A minibinder against an actinomycete cyclophilin-like domain

A tryptophan, set beside a proline in a helical stretch, was the most distinctive residue of the site on this target, a cyclophilin-like domain-containing protein from Actinomycetes. Around it lay strands and loops bearing aromatic and acidic side chains. All structures and binding effects described here were computed, and none was measured.

The target sequence was: MNLRLTLDGHQSDATLNDSAAAHDLAELLPLTLDMEDFHRTERIAYPPRKLDTTGAPAASNPKAGDLAYYAPWGNLAFFYRDGDHSPDLVILGRLTDPGDTDRLATAERIRIEASA

The 85-residue minibinder began as: GIYQLRIKLQLPNGKVAGAALSFDADNVEDAVKESRDEIEELIEEENAQNAVVDALLHRSAYKAVRVGRGTVRNGRLSVVFVPAQ

Modelled complex:
Amino acid sequence: MNLRLTLDGHQSDATLNDSAAAHDLAELLPLTLDMEDFHRTERIAYPPRKLDTTGAPAASNPKAGDLAYYAPWGNLAFFYRDGDHSPDLVILGRLTDPGDTDRLATAERIRIEASA
Amino acid sequence: GIYQLRIKLQLPNGKVAGAALSFDADNVEDAVKESRDEIEELIEEENAQNAVVDALLHRSAYKAVRVGRGTVRNGRLSVVFVPAQ
């Protein structure tokens, strides 16, 4: 599934993978969420409910450009740097253009929409 | 074994401060002790006078367990650290 992200007014494309959590996120779209920095590696935002993580691997190795979900706190995570091996982190997809990751580092707000 | 720790400080202004790190420990009891030290270091680094703390500790291949939950008041941690279940 293709997404359009709007990061403080700038548009970026992304793709969702075929995970249960990614499909569950797609059911909530469109979303507009405030973002915060976490650990100078990722931007986090809280969707209106927890996602279904059925079948997710126990851990993930997030890379810059990844869209992810941290199940224990119920937050989306948008990585602008590589993160450490992360238990209970579910990769949902990634930015289509790796050149867009720098916009994540300072974005205060994200709009997430399904696109064709 | 290798443990993964994620710490969240919920600050009064609605912002979150956090840390994510890995460390090696001989057993879960030592890992919980190390986790407490890391939580206290983050509180000090952030100069967090008032906050709500949530921290999760995970060993590879095992489900995450909460190792710290509570509050910071006037820069002092008042939390009940619970061992991994």
């Amino acid at each position: 599934m293709n997404l359009r992200l709007t990061l403080d007014g700038h548009q970026s494309d992304a793709t969702l993978n075929d995970s249960a959590a990614a499909h569950d996120l797609a059911e909530l779209l469109p979303l507009t969420l405030d973002m915060e920095d976490f650990h100078r590696t990722e931007r986090i935002a809280y969707p209106p409910r927890k996602l279904d993580t059925t079948g997710a691997p126990a851990a993930s190795n997030p890379k810059a450009g990844d869209l992810a979900y941290y199940a224990p706190w119920g937050n989306l995570a948008f990585f602008y740097r590589d993160g450490d091996h992360s238990p209970d982190l579910v990769i949902l997809g990634r930015l289509t253009d790796p050149g867009d990751t720098d916009r994540l580092a300072t974005a205060e707000r994200i709009r997430i929409e399904a696109s064709a | 074994g290798i443990y993964q720790l994620r710490i969240k400080l919920q600050l009064p202004n609605g912002k979150v401060a956090g840390a994510a790190l890995s460390f090696d420990a001989d057993n879960v009891e030592d890992a919980v002790k190390e986790s407490r030290d890391e939580i206290e270091e983050l509180i000090e680094e952030e100069n967090a006078q008032n906050a709500v703390v949530d921290a999760l500790l995970h060993r590879s291949a095992y489900k995450a367990v909460r190792v710290g939950r509570g509050t910071v008041r006037n820069g002092r941690l008042s939390v009940v650290f619970v061992p991994a279940q």

The binder presented a face of beta strands. Its Arg6, Lys8, Asp54 and Leu56 gathered around target Trp73, while its Gln4 and His58 rested on target Pro87. Each variant was made from, and compared with, the best design so far, called the parent sequence.

Ser22His altered a serine on the binder's second strand that grazed target Asp84. With this replacement, the modelled complex seemed more loosely bound. No reliable binding arrangement emerged, so contacts could not explain the loss.

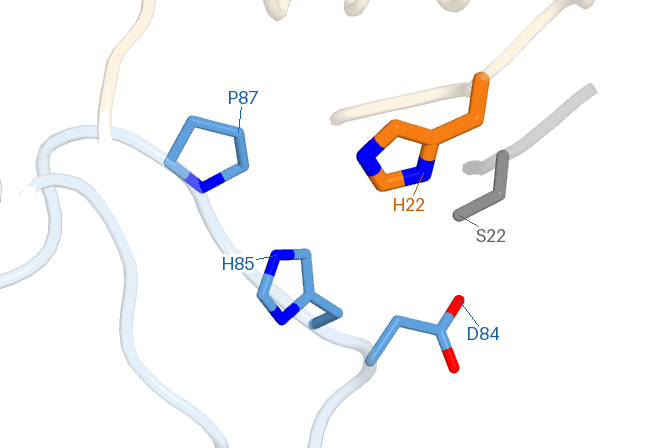
Ser22His is overlaid on the parent's pose near target Asp84, His85 and Pro87, with the old side chain gray, the new one orange and target residues blue. Here and below, any dashes link polar atoms that lie close in one sampled model; only those that persist from model to model count as bonds in the text.

Gly18Pro, on the same strand, replaced a glycine in faint contact with target Phe38 and His39. In predicted binding, it was a step backward. The binder could not be placed with confidence, perhaps because proline, with its restricted backbone and missing amide hydrogen, distorted the strand.

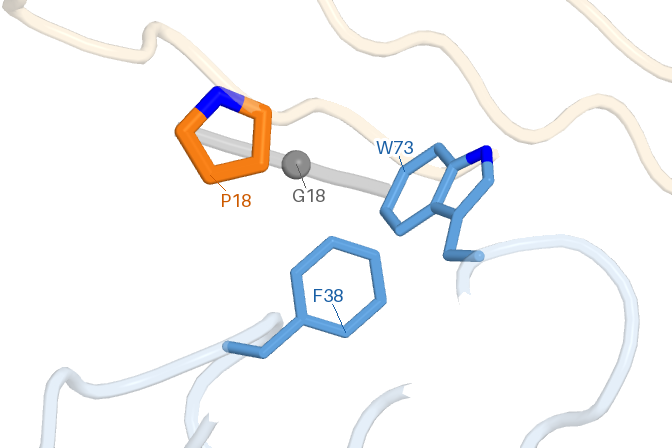
Gly18Pro is shown with target Phe38 and Trp73.

His58Tyr exchanged the third-strand ring that lay against target Pro87. Here the replacement raised predicted binding, and it entered the parent sequence. Tyr58 kept the proline contact, leaned on target Asp88 and hydrogen-bonded to target Tyr70 and Asp88. Its longer reach and terminal hydroxyl probably suited this partly polar patch. Elsewhere, binder Gln4 gained a hydrogen bond to the backbone of target His85, while those from binder Ala20 to target His39 and binder Asp54 to target Trp73 disappeared.

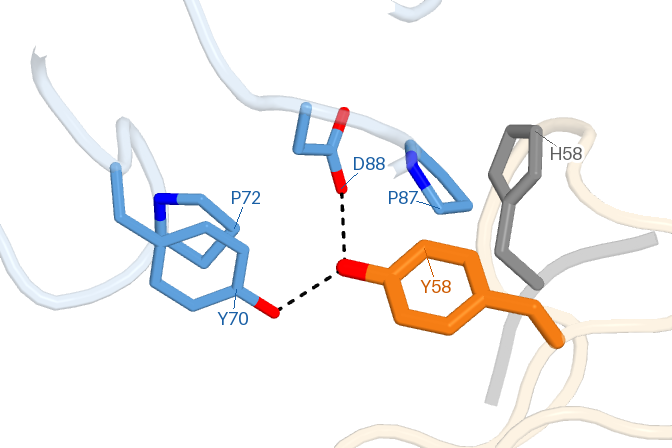
His58Tyr is shown with target Tyr70, Pro72, Pro87 and Asp88.

Leu56Phe enlarged a third-strand residue nestled against target Pro72 and Trp73. The prediction classed it as affinity-reducing. Phenylalanine met the same partners, and the hydrogen bonds of binder Ala20 and Asp54 returned, so the contacts offered no clear cause. The rigid ring may have fitted less well than an aliphatic chain.

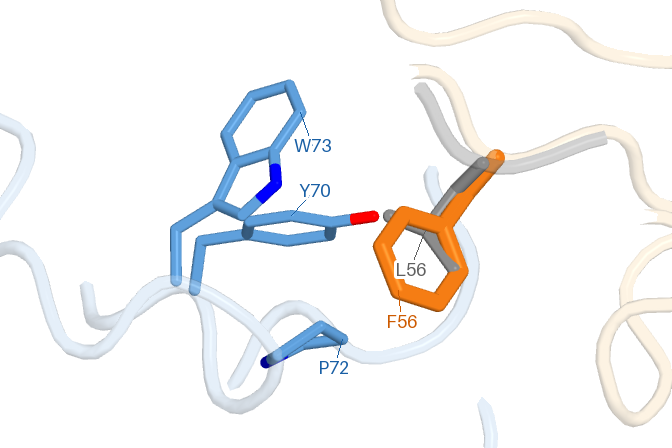
Leu56Phe is shown with target Tyr70, Pro72 and Trp73.

Tyr58His+Ala61Asp replaced the tyrosine bonded to target Tyr70 and Asp88, along with a loop alanine that brushed target His85 and Pro87. With this pair, the computed complex appeared less tightly held. His58 retained target Pro87 and the bond to Asp88 but not that to Tyr70, and Asp61 found no lasting partner. Undoing the earlier gain could account for the decline, leaving the role of Asp61 unresolved.

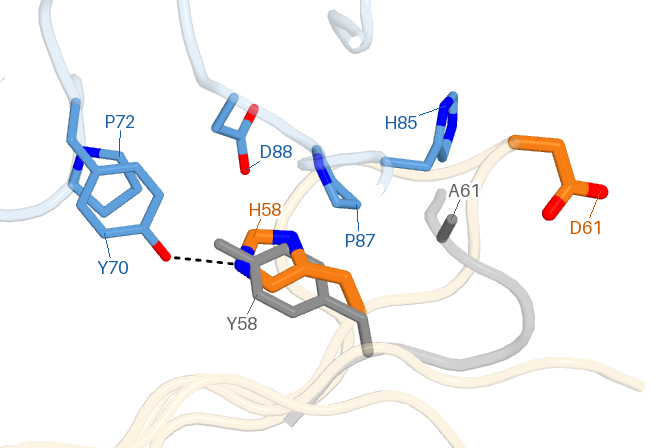
Tyr58His+Ala61Asp is shown with target Tyr70, His85, Pro87 and Asp88.

Tyr58Met+Ala61Tyr changed the same residues, which faced the target loop around Pro87. In predicted binding, this was a large step down from the parent sequence, and no dependable pose was found. Methionine lacked the ring and hydroxyl of Tyr58, although added bulk at position 61 could also have contributed.

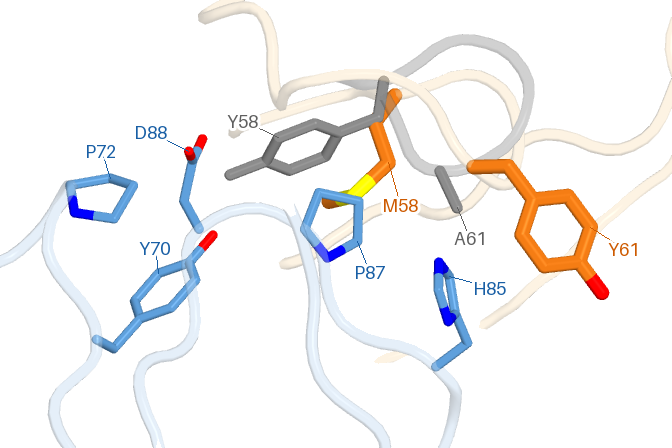
Tyr58Met+Ala61Tyr is shown with target Tyr70, His85, Pro87 and Asp88.

Asp54Glu lengthened a third-strand acid that by then only skimmed target Trp73. Here the replacement lowered computed binding. Glu54 lay against that tryptophan and hydrogen-bonded to it, binder Ala20 regained its bond to target His39, and binder Ala61 met target His85, but binder Gln4 lost its bond to His85. The added contacts thus brought no net benefit, for reasons that remained unclear.

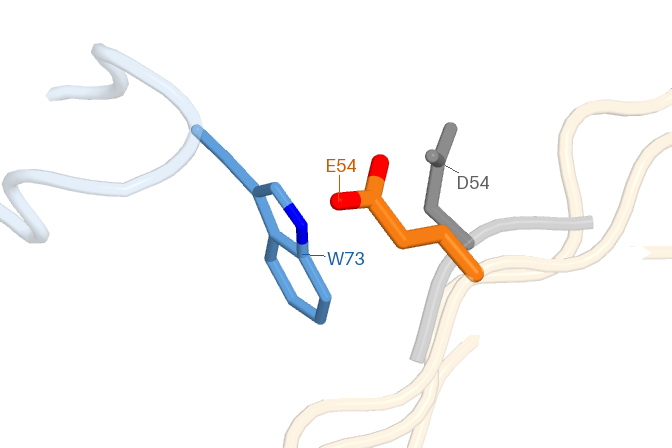
Asp54Glu is shown with target Trp73.

Ala20Glu+Tyr58Ile replaced a second-strand alanine resting on target His39 and the tyrosine spanning target Tyr70, Pro87 and Asp88. The pair was predicted to be strongly affinity-reducing. The binder's placement became uncertain. Crowding at position 20 and loss of the tyrosine's hydrogen bonds were both plausible causes.

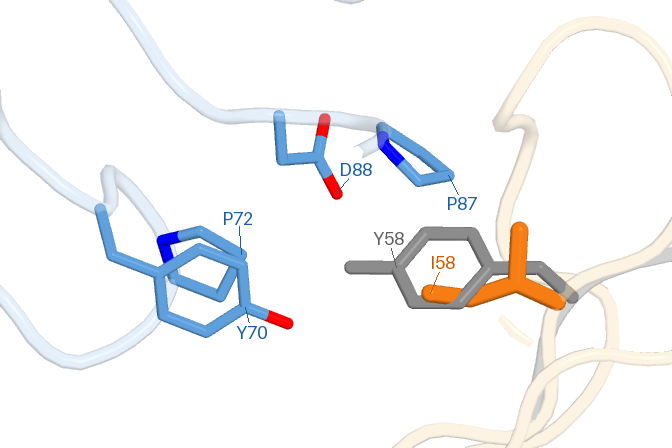
Tyr58Ile is overlaid on the parent's pose with target Tyr70, Pro72, Pro87 and Asp88.

Tyr62Phe removed the hydroxyl from a loop residue in marginal contact with target Pro87. With it, the modelled complex seemed about as tightly bound, and the parent sequence was retained. The contact stayed marginal, suggesting that the hydroxyl contributed little.

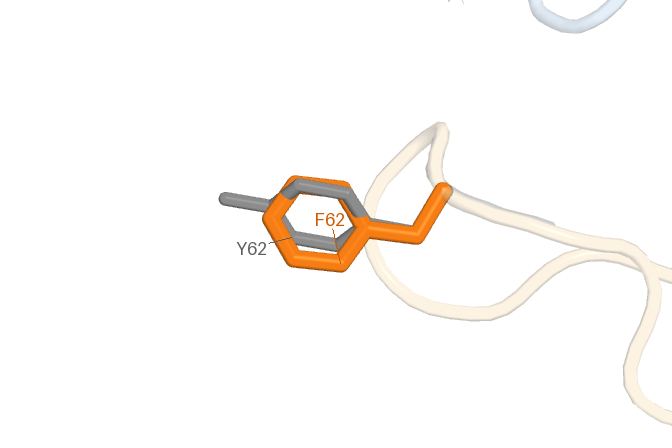
Tyr62Phe is shown with no target residue close enough to draw.

Val16Asn+Leu56Phe changed a second-strand valine lightly touching target Glu36, Asp37, Ile44 and Tyr46, and the leucine on target Pro72 and Trp73. In expected binding, it fell behind the parent sequence. Asn16 settled against target Glu36 with backbone and side-chain hydrogen bonds, Phe56 kept the leucine's partners, and binder Asp54 bonded to target Trp73. Phe56 had been unfavorable alone, and Asn16 evidently did not make up for it.

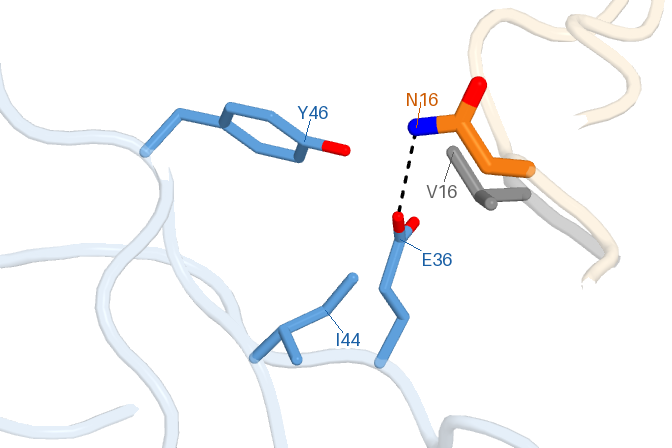
Val16Asn is shown with target Glu36, Ile44 and Tyr46.

Tyr58Asp put a short acid in place of the ring that engaged target Tyr70, Pro87 and Asp88. Here predicted binding dropped sharply, and no trustworthy pose remained. Aspartate probably gave up the packing against the proline while bringing negative charge near target Asp88.

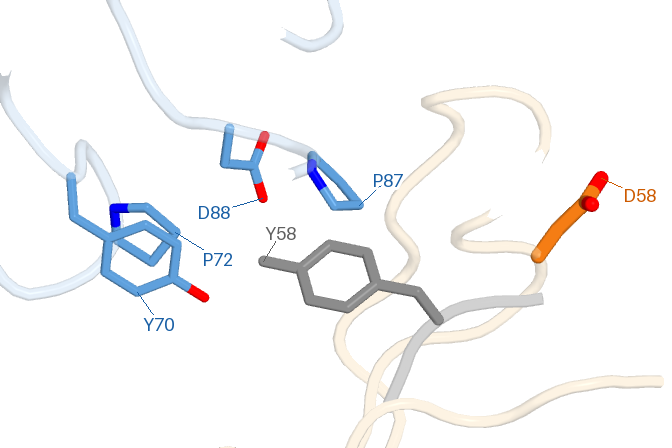
Tyr58Asp is overlaid on the parent's pose with target Tyr70, Pro72, Pro87 and Asp88.

Lys8Trp replaced a first-strand lysine lying along target Trp73. It was computed to be severely affinity-reducing. The complex had no well-defined geometry, possibly because a broad indole could not fit where a slender, flexible chain had lain.

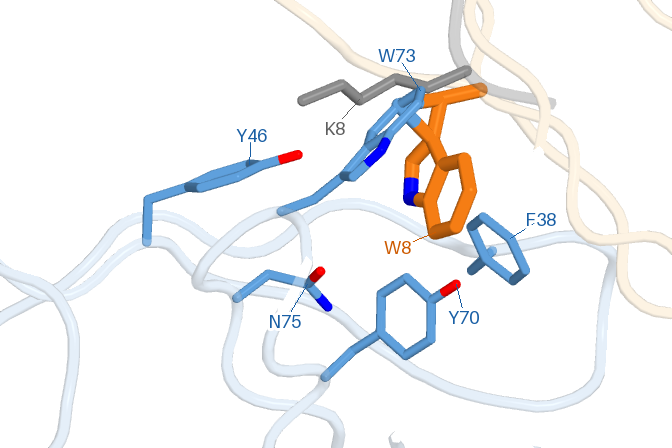
Lys8Trp is shown with target Phe38, Tyr46, Tyr70, Trp73 and Asn75.

Val67Ile enlarged a fourth-strand residue with no persistent target contact. With this replacement, the predicted complex seemed about as firmly held, and the parent sequence stood. Isoleucine also stayed clear of the target, which probably explained the tolerance.

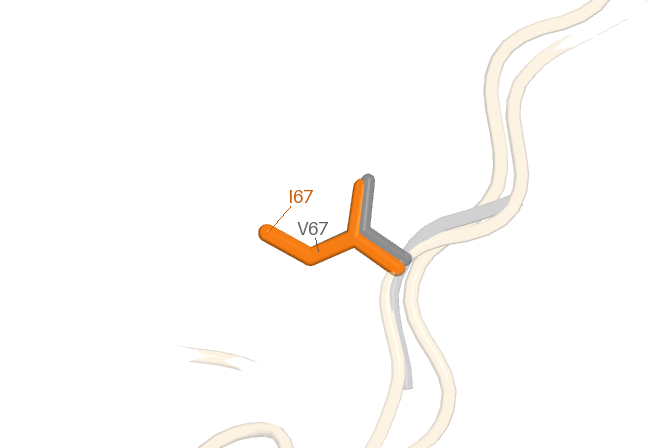
Val67Ile is shown with no target residue near enough to include.

Ile7Arg+Asp54Ile changed a first-strand isoleucine that grazed target Phe38 and Trp73, and the aspartate at the edge of that tryptophan. In predicted binding, it was a major setback, and the binder could not be reliably positioned. Because strand side chains alternate in direction, Arg7 may have pointed a charge into the binder's core, but its effect could not be separated from that of Ile54.

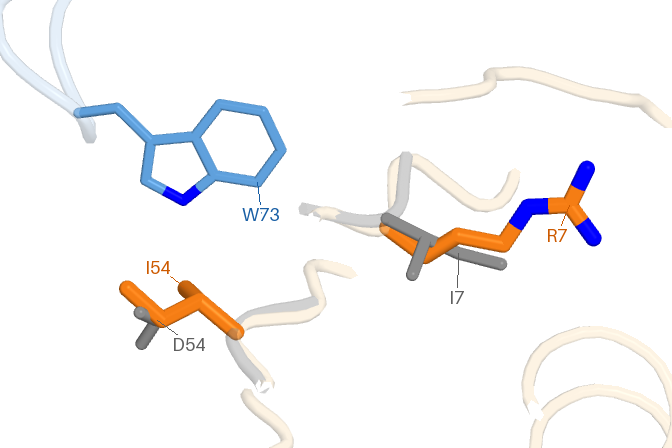
Ile7Arg+Asp54Ile is overlaid on the parent's pose with target Trp73.

Lys8Arg+Leu56Ile altered the lysine on target Trp73 and the leucine on target Pro72 and Trp73. Here the pair raised computed binding, and both replacements joined the parent sequence. Arg8 kept the tryptophan contact and hydrogen-bonded to target Tyr46, Ile56 added target Tyr70 to the leucine's partners, and binder Tyr62 reached target Ala59. The far-reaching guanidinium group offered a plausible reason, though this variant alone could not divide the credit.

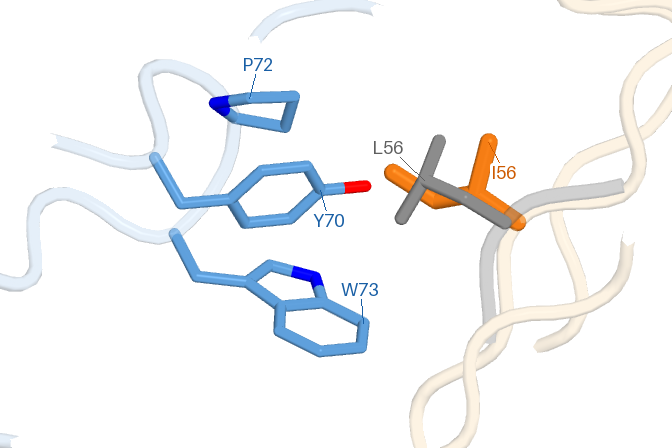
Leu56Ile is shown with target Tyr70, Pro72 and Trp73.

Arg59Asp reversed the charge of a loop residue that had no stable partner on the target. The prediction marked it as affinity-enhancing, and it was carried forward. Asp59 had no such partner either, but binder Tyr62 now rested on target Pro87. The benefit may have been indirect, through loop shape or overall charge.

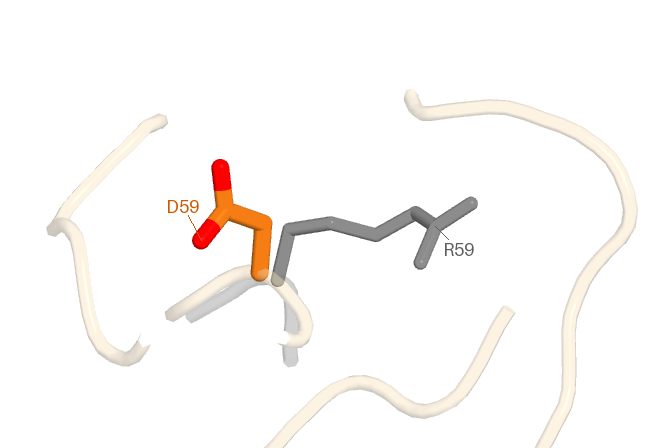
Arg59Asp is shown with no target residue within drawing range.

Ile56Leu restored leucine where isoleucine sat against target Pro72 and Trp73. With it, the modelled complex seemed about equally tight, so Ile56 stayed. Leucine touched those residues and target Tyr70. The isomers appeared interchangeable, pointing to Arg8 as the main source of the earlier paired gain.

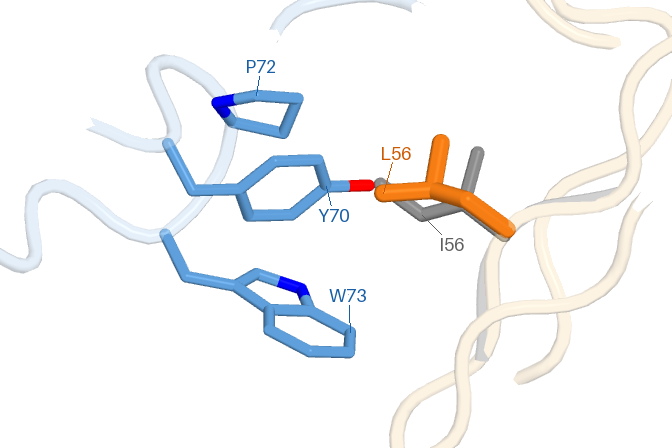
Ile56Leu is shown with target Tyr70, Pro72 and Trp73.

Arg6Leu replaced a first-strand arginine that lay among target Phe38, Tyr70 and Trp73 and formed a salt bridge with target Glu42. In predicted binding, it fell far below the parent sequence. Leucine kept target Tyr70 and Trp73 but lost Phe38 and the salt bridge, losses that apparently outweighed a new hydrogen bond from binder Tyr62 to target His85.

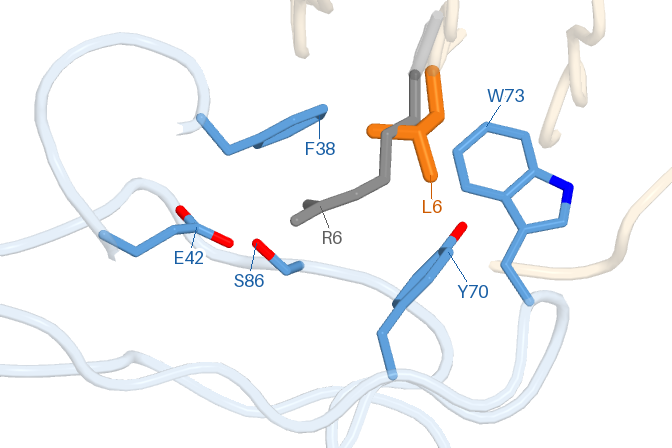
Arg6Leu is shown with target Phe38, Glu42, Tyr70 and Trp73.

Arg6Trp put an indole in place of the same arginine, between the target's aromatic rings and Glu42. It was predicted to be strongly affinity-reducing. Tryptophan contacted target Phe38, Tyr70, Trp73 and Ser86 but made no salt bridge, and binder Tyr62 left target Ala59. Packing alone seemed unable to substitute for arginine's positive charge.

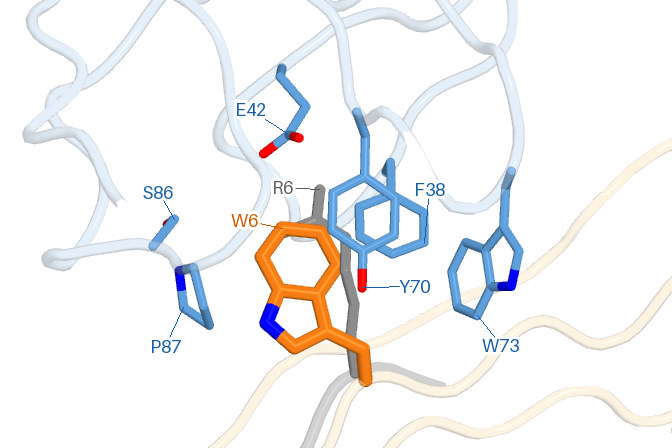
Arg6Trp is shown with target Phe38, Glu42, Tyr70, Trp73 and Ser86.

The best design overall carried Lys8Arg+Leu56Ile+His58Tyr+Arg59Asp. It was predicted to bind far better than the starting design, with a confidently modelled interface. Its sequence was: GIYQLRIRLQLPNGKVAGAALSFDADNVEDAVKESRDEIEELIEEENAQNAVVDAILYDSAYKAVRVGRGTVRNGRLSVVFVPAQ

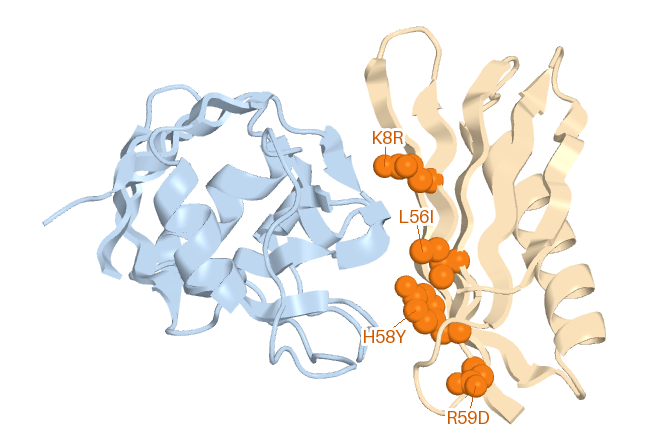
The whole final complex is shown with the target pale blue, the binder pale orange and side chains that differ from the start as orange spheres.

Against this target, the predictions favored an interface carried by binder positions 6, 8, 56 and 58. Position 6 called for arginine, combining aromatic packing with a salt bridge to target Glu42. Position 8 suited a long, flexible cation, apparently best arginine, lying on target Trp73 and reaching Tyr46. Position 56 took leucine or isoleucine against target Pro72 and Trp73, and position 58 preferred tyrosine, covering target Pro87 while bonding to Tyr70 and Asp88. Backbone hydrogen bonds from binder Val16 and Ala20 to target Glu36 and His39, with contacts from binder Gln4, Asp54 and Tyr62, completed the interface, and aspartate was preferred to arginine at binder position 59. The predictions disfavored removing the binder's Arg6 or Tyr58, placing bulky aromatics at 8 or 56, and introducing proline at 18, histidine at 22 or glutamate at 54.